# Nanobody variants against a bacterial ABM domain protein

The target was a bacterial ABM domain-containing protein, possibly a single domain of a longer chain.

Target sequence: MFRVIYEWRVPVDKMDEFQKVWRSTTDSIHHTVEGALGSFMLNSIEKPEKVLTIAKWRSRQDWELFWENSNPEKMQKMREIAERISVESFDEIEDRTKS

Starting nanobody: EVQLVESGGGLVQPGGSLRLSCAASGFKFDNFWMSWVRQAPGKGLEWIGRISDEGKAFYNPSLKSLVTISRDNSKNTLYLQMNSLRAEDTATYYCARNKPTYYVDAPDTLEDLAYWGQGTTVTVSS

Modelled complex:
Amino acid sequence: MFRVIYEWRVPVDKMDEFQKVWRSTTDSIHHTVEGALGSFMLNSIEKPEKVLTIAKWRSRQDWELFWENSNPEKMQKMREIAERISVESFDEIEDRTKS
Amino acid sequence: EVQLVESGGGLVQPGGSLRLSCAASGFKFDNFWMSWVRQAPGKGLEWIGRISDEGKAFYNPSLKSLVTISRDNSKNTLYLQMNSLRAEDTATYYCARNKPTYYVDAPDTLEDLAYWGQGTTVTVSS
């Protein structure tokens, strides 16, 4: 499995709006883009403006094709509210969490 | 297929100005950060700067006062404006597409660049 981690800086007074836009964006991607397998959101306790969104993809190639071909308007709504600090890609080695 | 085609190079007098263009095709230009790089004759590659997908430019500090990077996402075109050119600015100028992974505050490296154009040559001579 392939993971992409986005780091965001979200103004605290915009956090609820950001979550709503993220939910709409991630649902649209998961239902329409081949190989998109979902996402979850974390907000840092120590740094209240720091948010991570962590996407799961079937493969690196599926994510790269999405990046090359997707409509940028879906991604832009989140970026109108918050600053995207980084985009990092990972191979998932092992998941030993409880389901 | 990803293609990047630079244009606007040529011969210019010292103190002159040039605007280089880079026409992009085969991908969603709006989604990518883009860079300019140059190579003077007999020298290594020198990173000039980059521009975010939203139009925020970052420059090599040694060149910051000489260049301006811009983009027009509606035309899939990247620009490099160069002013007050000197003989040492003689080089082949390349546009390149950054990898989709990034850190906004990290310095760029040439390893962050995935696709390159063929280059356009600028000669600054009396």

The site had a helical part, including W63, W67, E68, N69, S70, P72 and R79, and a strand part, comprising E7 and E83 through S89. Numbering ran sequentially along each chain and followed no antibody scheme. All structures and effects on binding were computed from a prediction model's assessment of the interface, and none was measured.

At the start, the nanobody's CDR1 loop lay against the target around W67 and E68, CDR2 reached target R79, and CDR3 ran from the two tryptophans along the strand. Each step edited the best design so far, called the parent.

Step 1. F32L scored far below the parent and was dropped. In CDR1, the binder's F32 had rested against target W67 and E68, but with leucine the nanobody could not be placed reliably. Leucine is also hydrophobic, so the broad, flat face of the ring was probably what mattered.

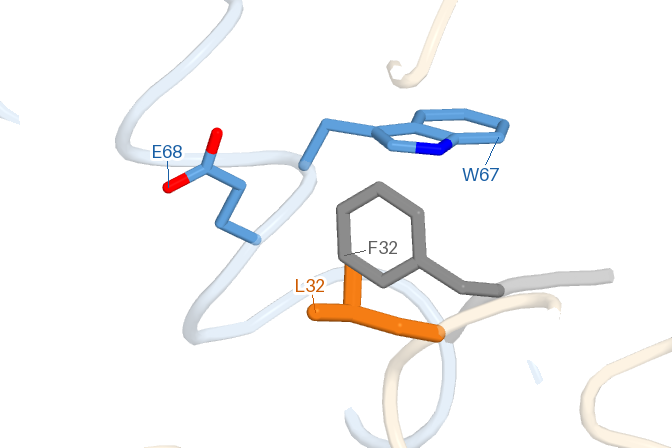
F32L is shown beside target W67 and E68, with the old side chain gray, the new one orange and target residues blue. Throughout, dashed lines are the polar contacts of just the one model drawn; the text counts only contacts that most of the models share.

Step 2. D30S outperformed the parent in silico and replaced it. This CDR1 aspartate had leaned on target P72, whereas serine made no consistent contact, and binder N31 lost its hydrogen bond to the target's S70 backbone. These losses did not explain the gain, though removing a charge beside a nonpolar proline may have helped.

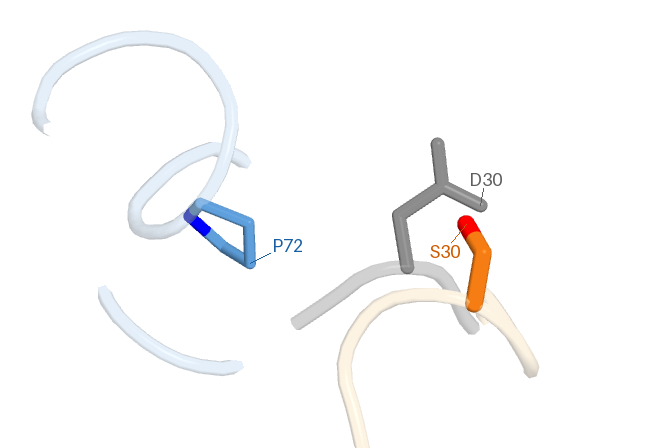
D30S is shown with target P72.

Step 3. Y103S/V104I was predicted to bind more tightly, and both CDR3 edits were carried forward. The binder's Y103 had contacted target S86 and hydrogen-bonded to E88, while serine only grazed I85 and S86. Binder I104 kept valine's packing and backbone hydrogen bond with target I85, and its longer side chain also reached E83. In CDR1, K28 picked up contact with target N69. Extra packing along the strand was a plausible cause, but neither edit was tested alone.

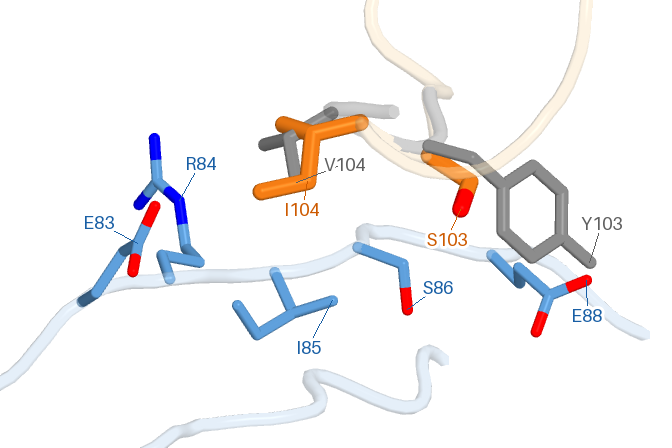
Y103S/V104I is shown along target E83, R84, I85, S86 and E88.

Step 4. N31D/F32W underperformed badly in silico, so the parent stayed. The binder's N31 had hydrogen-bonded to target W67 and S70, but aspartate retained only the contact with P72. Unlike asparagine, a charged aspartate side chain cannot donate a hydrogen bond to a backbone carbonyl. Binder W32 still met target W67 and E68, yet binder K28 lost its backbone bond to E68 and its contact with N69, and binder E54 stopped packing against R79. The new charge, the larger ring or both may have shifted CDR1.

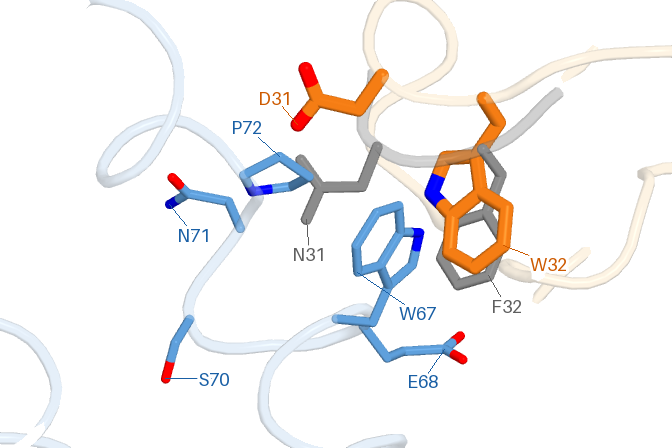
N31D/F32W is shown near target W67, E68, S70 and P72.

Step 5. F32Y/I104V scored about level with the parent and was not adopted. Tyrosine covered target W67 and E68 as phenylalanine had, suggesting room for a hydroxyl on the ring. Valine gave up target E83 but preserved the packing and backbone bond with I85.

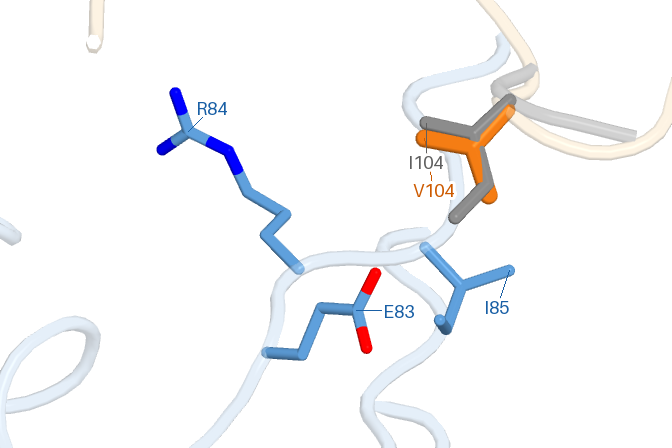
I104V is shown with target E83, R84 and I85.

Step 6. F32V/T101I was expected to hurt binding severely and was discarded. In the parent, F32 had met target W67 and E68, and T101 in CDR3 had nestled among target W63, V87 and E88. The variant yielded no trustworthy arrangement. Losing the aromatic ring echoed step 1, although the bulkier isoleucine could also have contributed.

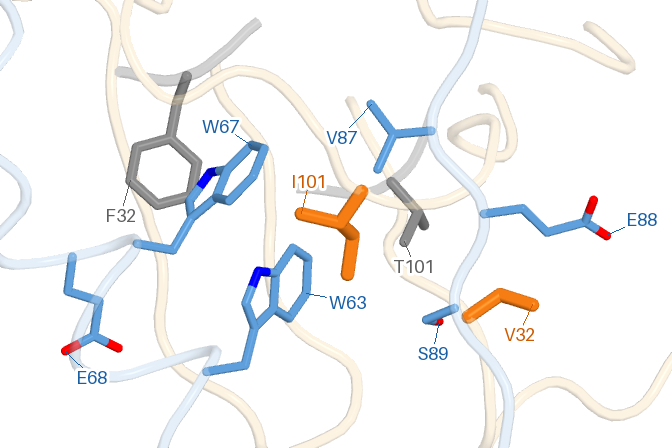
F32V/T101I is shown with target W63, W67, E68 and V87 through S89.

Step 7. F27V/F32R/D53R/R97Y scored far below the parent, which was retained. Binder F27 had only brushed target E68, but D53 and R97 had formed salt bridges with target R79 and E68, respectively. The edits removed both of those binder charges, put a positive one at position 53 facing R79, and took away the F32 ring. With no reliable complex predicted, the blame could not be divided.

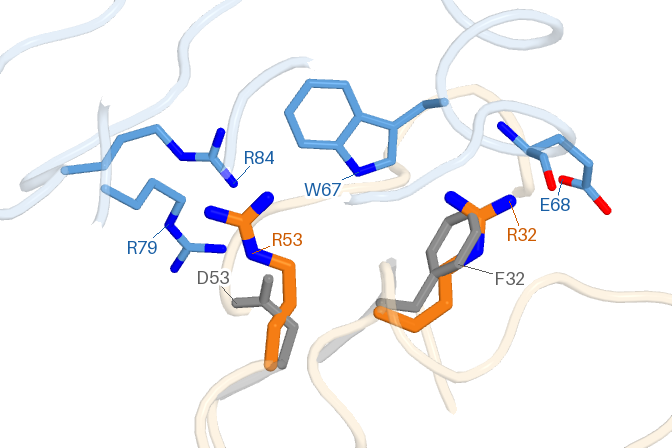
D53R and F32R are shown near target W67, E68, R79 and R84, with the variant laid onto the parent's pose.

Step 8. P100V was predicted to bind much more weakly and was rejected. In CDR3, valine touched target W63 and W67 just as proline had, so the contacts did not explain the drop. Proline restricts the backbone and fits well against aromatic rings, and it may have held the loop in a shape suited to both tryptophans.

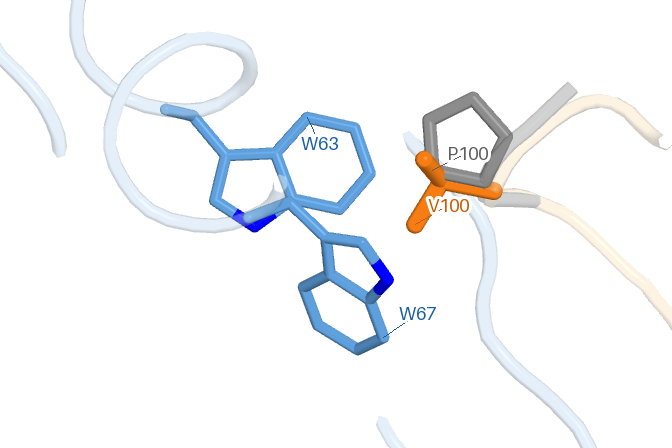
P100V is shown against target W63 and W67.

Step 9. K28R left predicted binding essentially unchanged, and the parent kept its lysine. That CDR1 residue had contacted target E68 and N69, with a backbone hydrogen bond to E68. Arginine instead lay along N69 and S70 and bonded to the S70 backbone, apparently an even trade.

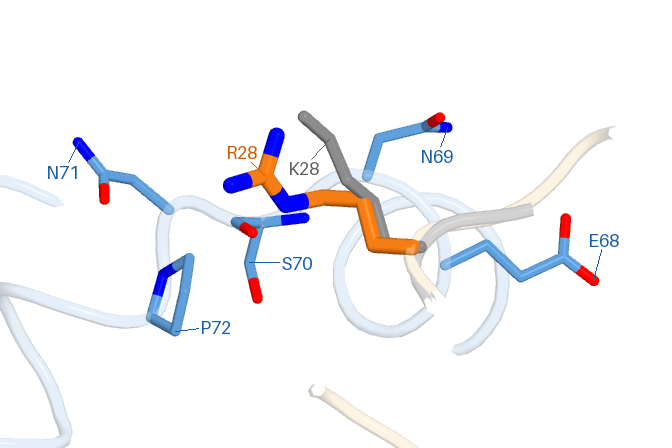
K28R is shown with target E68 through P72.

Step 10. P100W/I104R greatly underperformed the parent in silico and was set aside. The binder's proline had sat against target W63 and W67, and its isoleucine against E83 and I85, but the variant had no dependable placement. Given step 8, losing proline was a likely cause, while the arginine's own effect remained unknown.

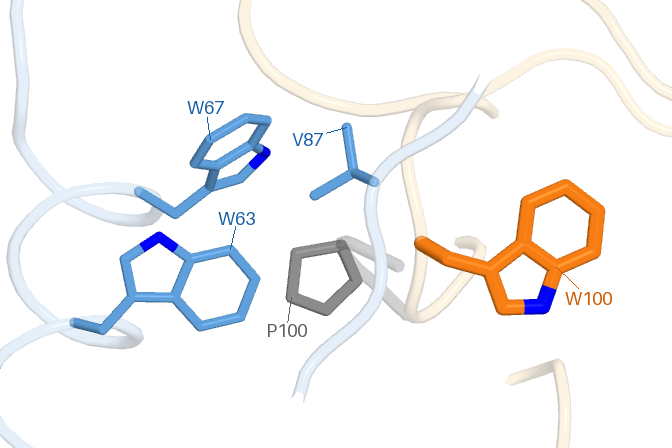
P100W is shown near target W63, W67 and V87, with the variant overlaid on the parent's pose.

Step 11. S30E/N31D/D53S/Y102F was expected to hurt a great deal, and none of it was kept. How this variant would sit on the target was uncertain. It returned an acid to position 30 near target P72 and removed three polar groups from the binder: the N31 amide that had bonded to the W67 and S70 backbone, the D53 charge paired with R79, and the hydroxyl of Y102, a residue that had bonded to R84. Any of these changes could have mattered.

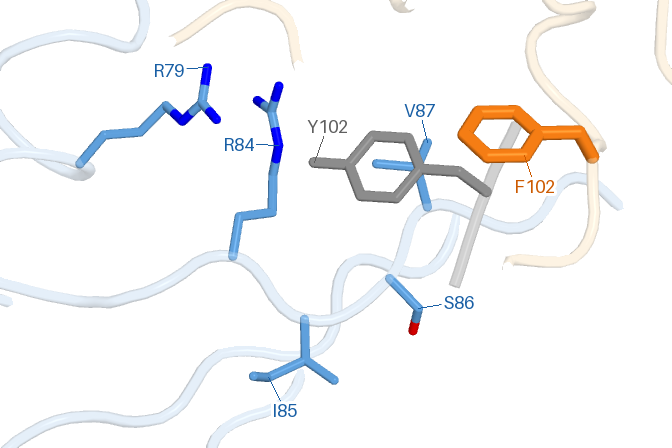
Y102F is shown near target R79 and R84 through V87, with the variant laid onto the parent's pose.

Step 12. E54N/P100L/T101G/I104V scored far below the parent and went no further. Binder N54 made a hydrogen bond to target R79 in place of a salt bridge. In CDR3, L100 met both target tryptophans and E64, G101 gave up W63 and E88 and only skimmed V87, and V104 lost E83. A new salt bridge from binder D53 to target R84 did not compensate. Removing proline and adding glycine probably loosened the loop, though the four effects were not separated.

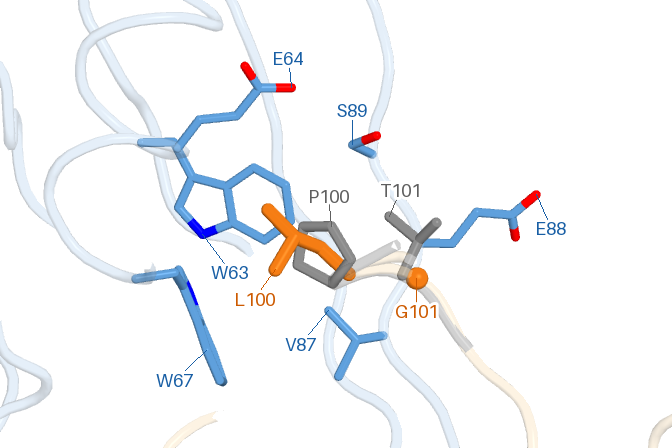
P100L and T101G are shown with target W63, E64, W67 and V87 through S89.

Step 13. N31I/P100M was predicted to bind far more weakly, leaving the parent in place. No convincing complex emerged. Isoleucine's side chain could not reproduce the hydrogen bonds from binder N31 to the target backbone, and methionine put a flexible chain where proline had met W63 and W67. The result fitted the other losses of P100 without isolating either edit.

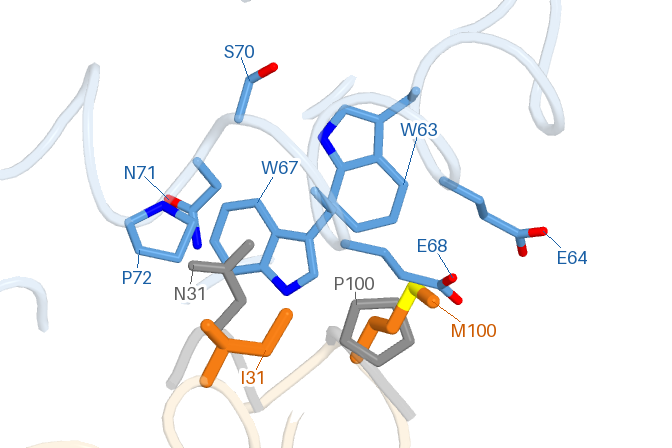
N31I/P100M is shown with target W63, W67, E68, S70 and P72.

Step 14. K28R/F32Y/I104V/P107D underperformed in silico and was not carried forward. Binder R28 traded target E68 for hydrogen bonds to the N69 and S70 backbone and contact with P72. Binder Y32 stayed against W67 and E68, and V104 held I85 but lost E83. Position 107 in CDR3 had no consistent target contact before or after. Because the first three edits had made little difference in steps 5 and 9, P107D may have acted through loop shape or charge, or small costs may have added up.

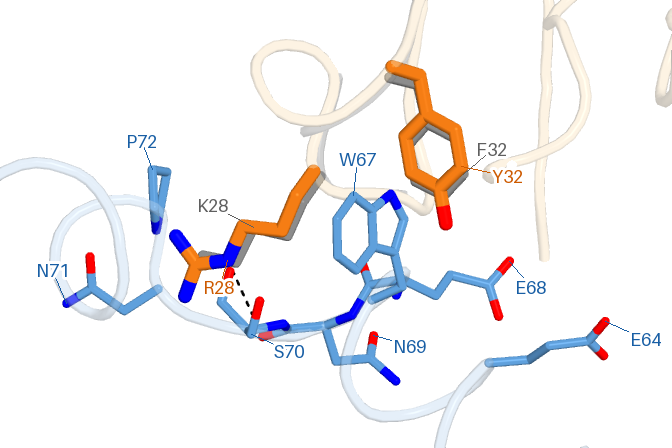
K28R and F32Y are shown with target E64 and W67 through P72.

Step 15. N31H/E54I/S103R/D108N scored above the parent and became the new one. Where the binder's S103 had scarcely reached the strand, R103 formed salt bridges with target E7 and E88 and lay against S86, hydrogen-bonding to it. Binder H31 bonded to the target's E68 backbone instead of W67 and S70, and touched E68, N69 and P72. There were losses too: binder I54 gave up the salt bridge to R79, K28 lost its backbone bond to E68 and its contact with N69, and R97 lost its salt bridge to E68. Position 108 still made no lasting contact. Arginine's pairing with two acids was the likeliest source of the gain, but it was never tested alone.

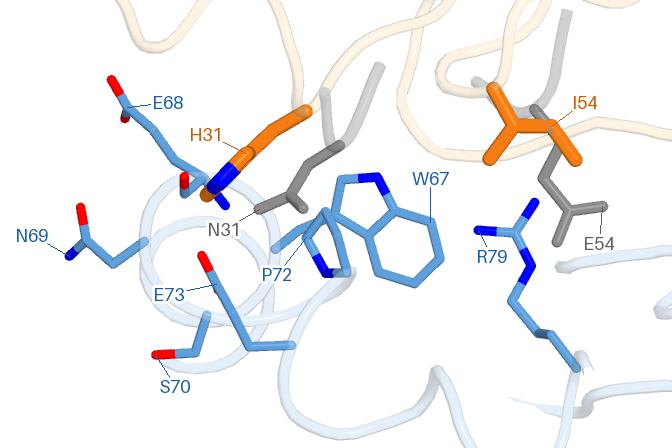
N31H and E54I are shown with target W67 through S70, P72, E73 and R79.

Step 16. T101Y was expected to hurt binding and was dropped. The binder's threonine had fitted against target W63, V87 and E88. Tyrosine kept W63, reached S89 and hydrogen-bonded to E64, but left V87 and E88, suggesting that the ring was too large for the spot beside the strand.

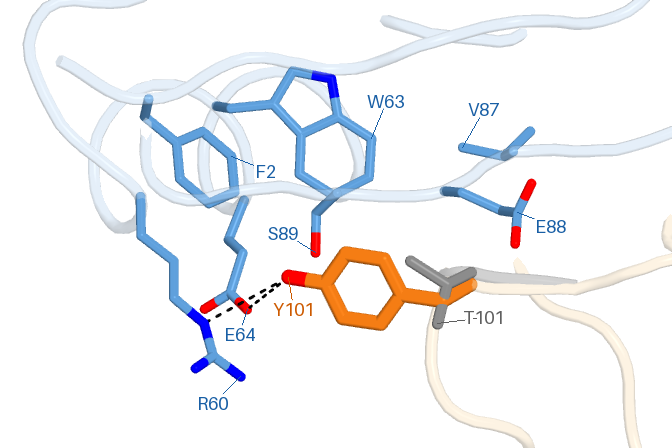
T101Y is shown with target W63, E64, V87, E88 and S89.

The best design overall came from step 15 and differed from the start by D30S/N31H/E54I/Y103R/V104I/D108N. It scored far above the starting nanobody, and its interface was predicted with moderate confidence.

Final nanobody: EVQLVESGGGLVQPGGSLRLSCAASGFKFSHFWMSWVRQAPGKGLEWIGRISDIGKAFYNPSLKSLVTISRDNSKNTLYLQMNSLRAEDTATYYCARNKPTYRIDAPNTLEDLAYWGQGTTVTVSS

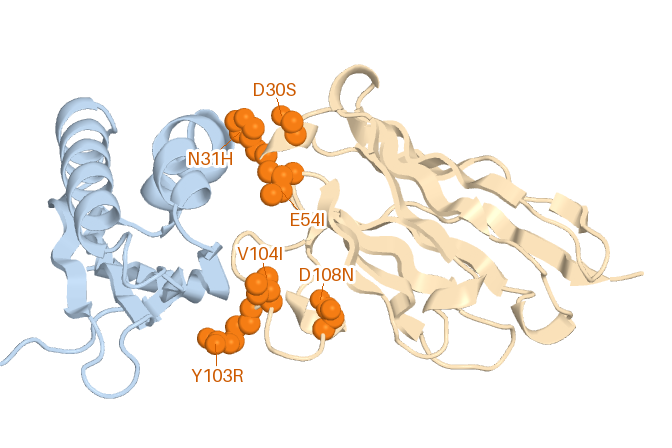
The whole final complex is shown with the target pale blue, the binder pale orange and the side chains that differ from the start as orange spheres.

Against this target, the predictions favored a CDR3 whose positions 100 to 104 spanned the helix and the strand. That meant proline at 100 against target W63 and W67, a compact threonine at 101, and backbone hydrogen bonds from positions 102 and 104 to target V87 and I85. The best design also used tyrosine at 102 to reach target R84, arginine at 103 to pair with E7 and E88, and isoleucine at 104, where valine appeared comparable.

In the other loops, the predictions favored phenylalanine or perhaps tyrosine at 32, serine over aspartate at 30, and a hydrogen-bond donor such as histidine or asparagine at 31. An aspartate at 53 remained paired with target R79, though the evidence at 31, 53 and 102 to 104 came only from combined edits. The clearest things to avoid were replacing P100, removing the aromatic ring at 32 and putting a bulky ring at 101.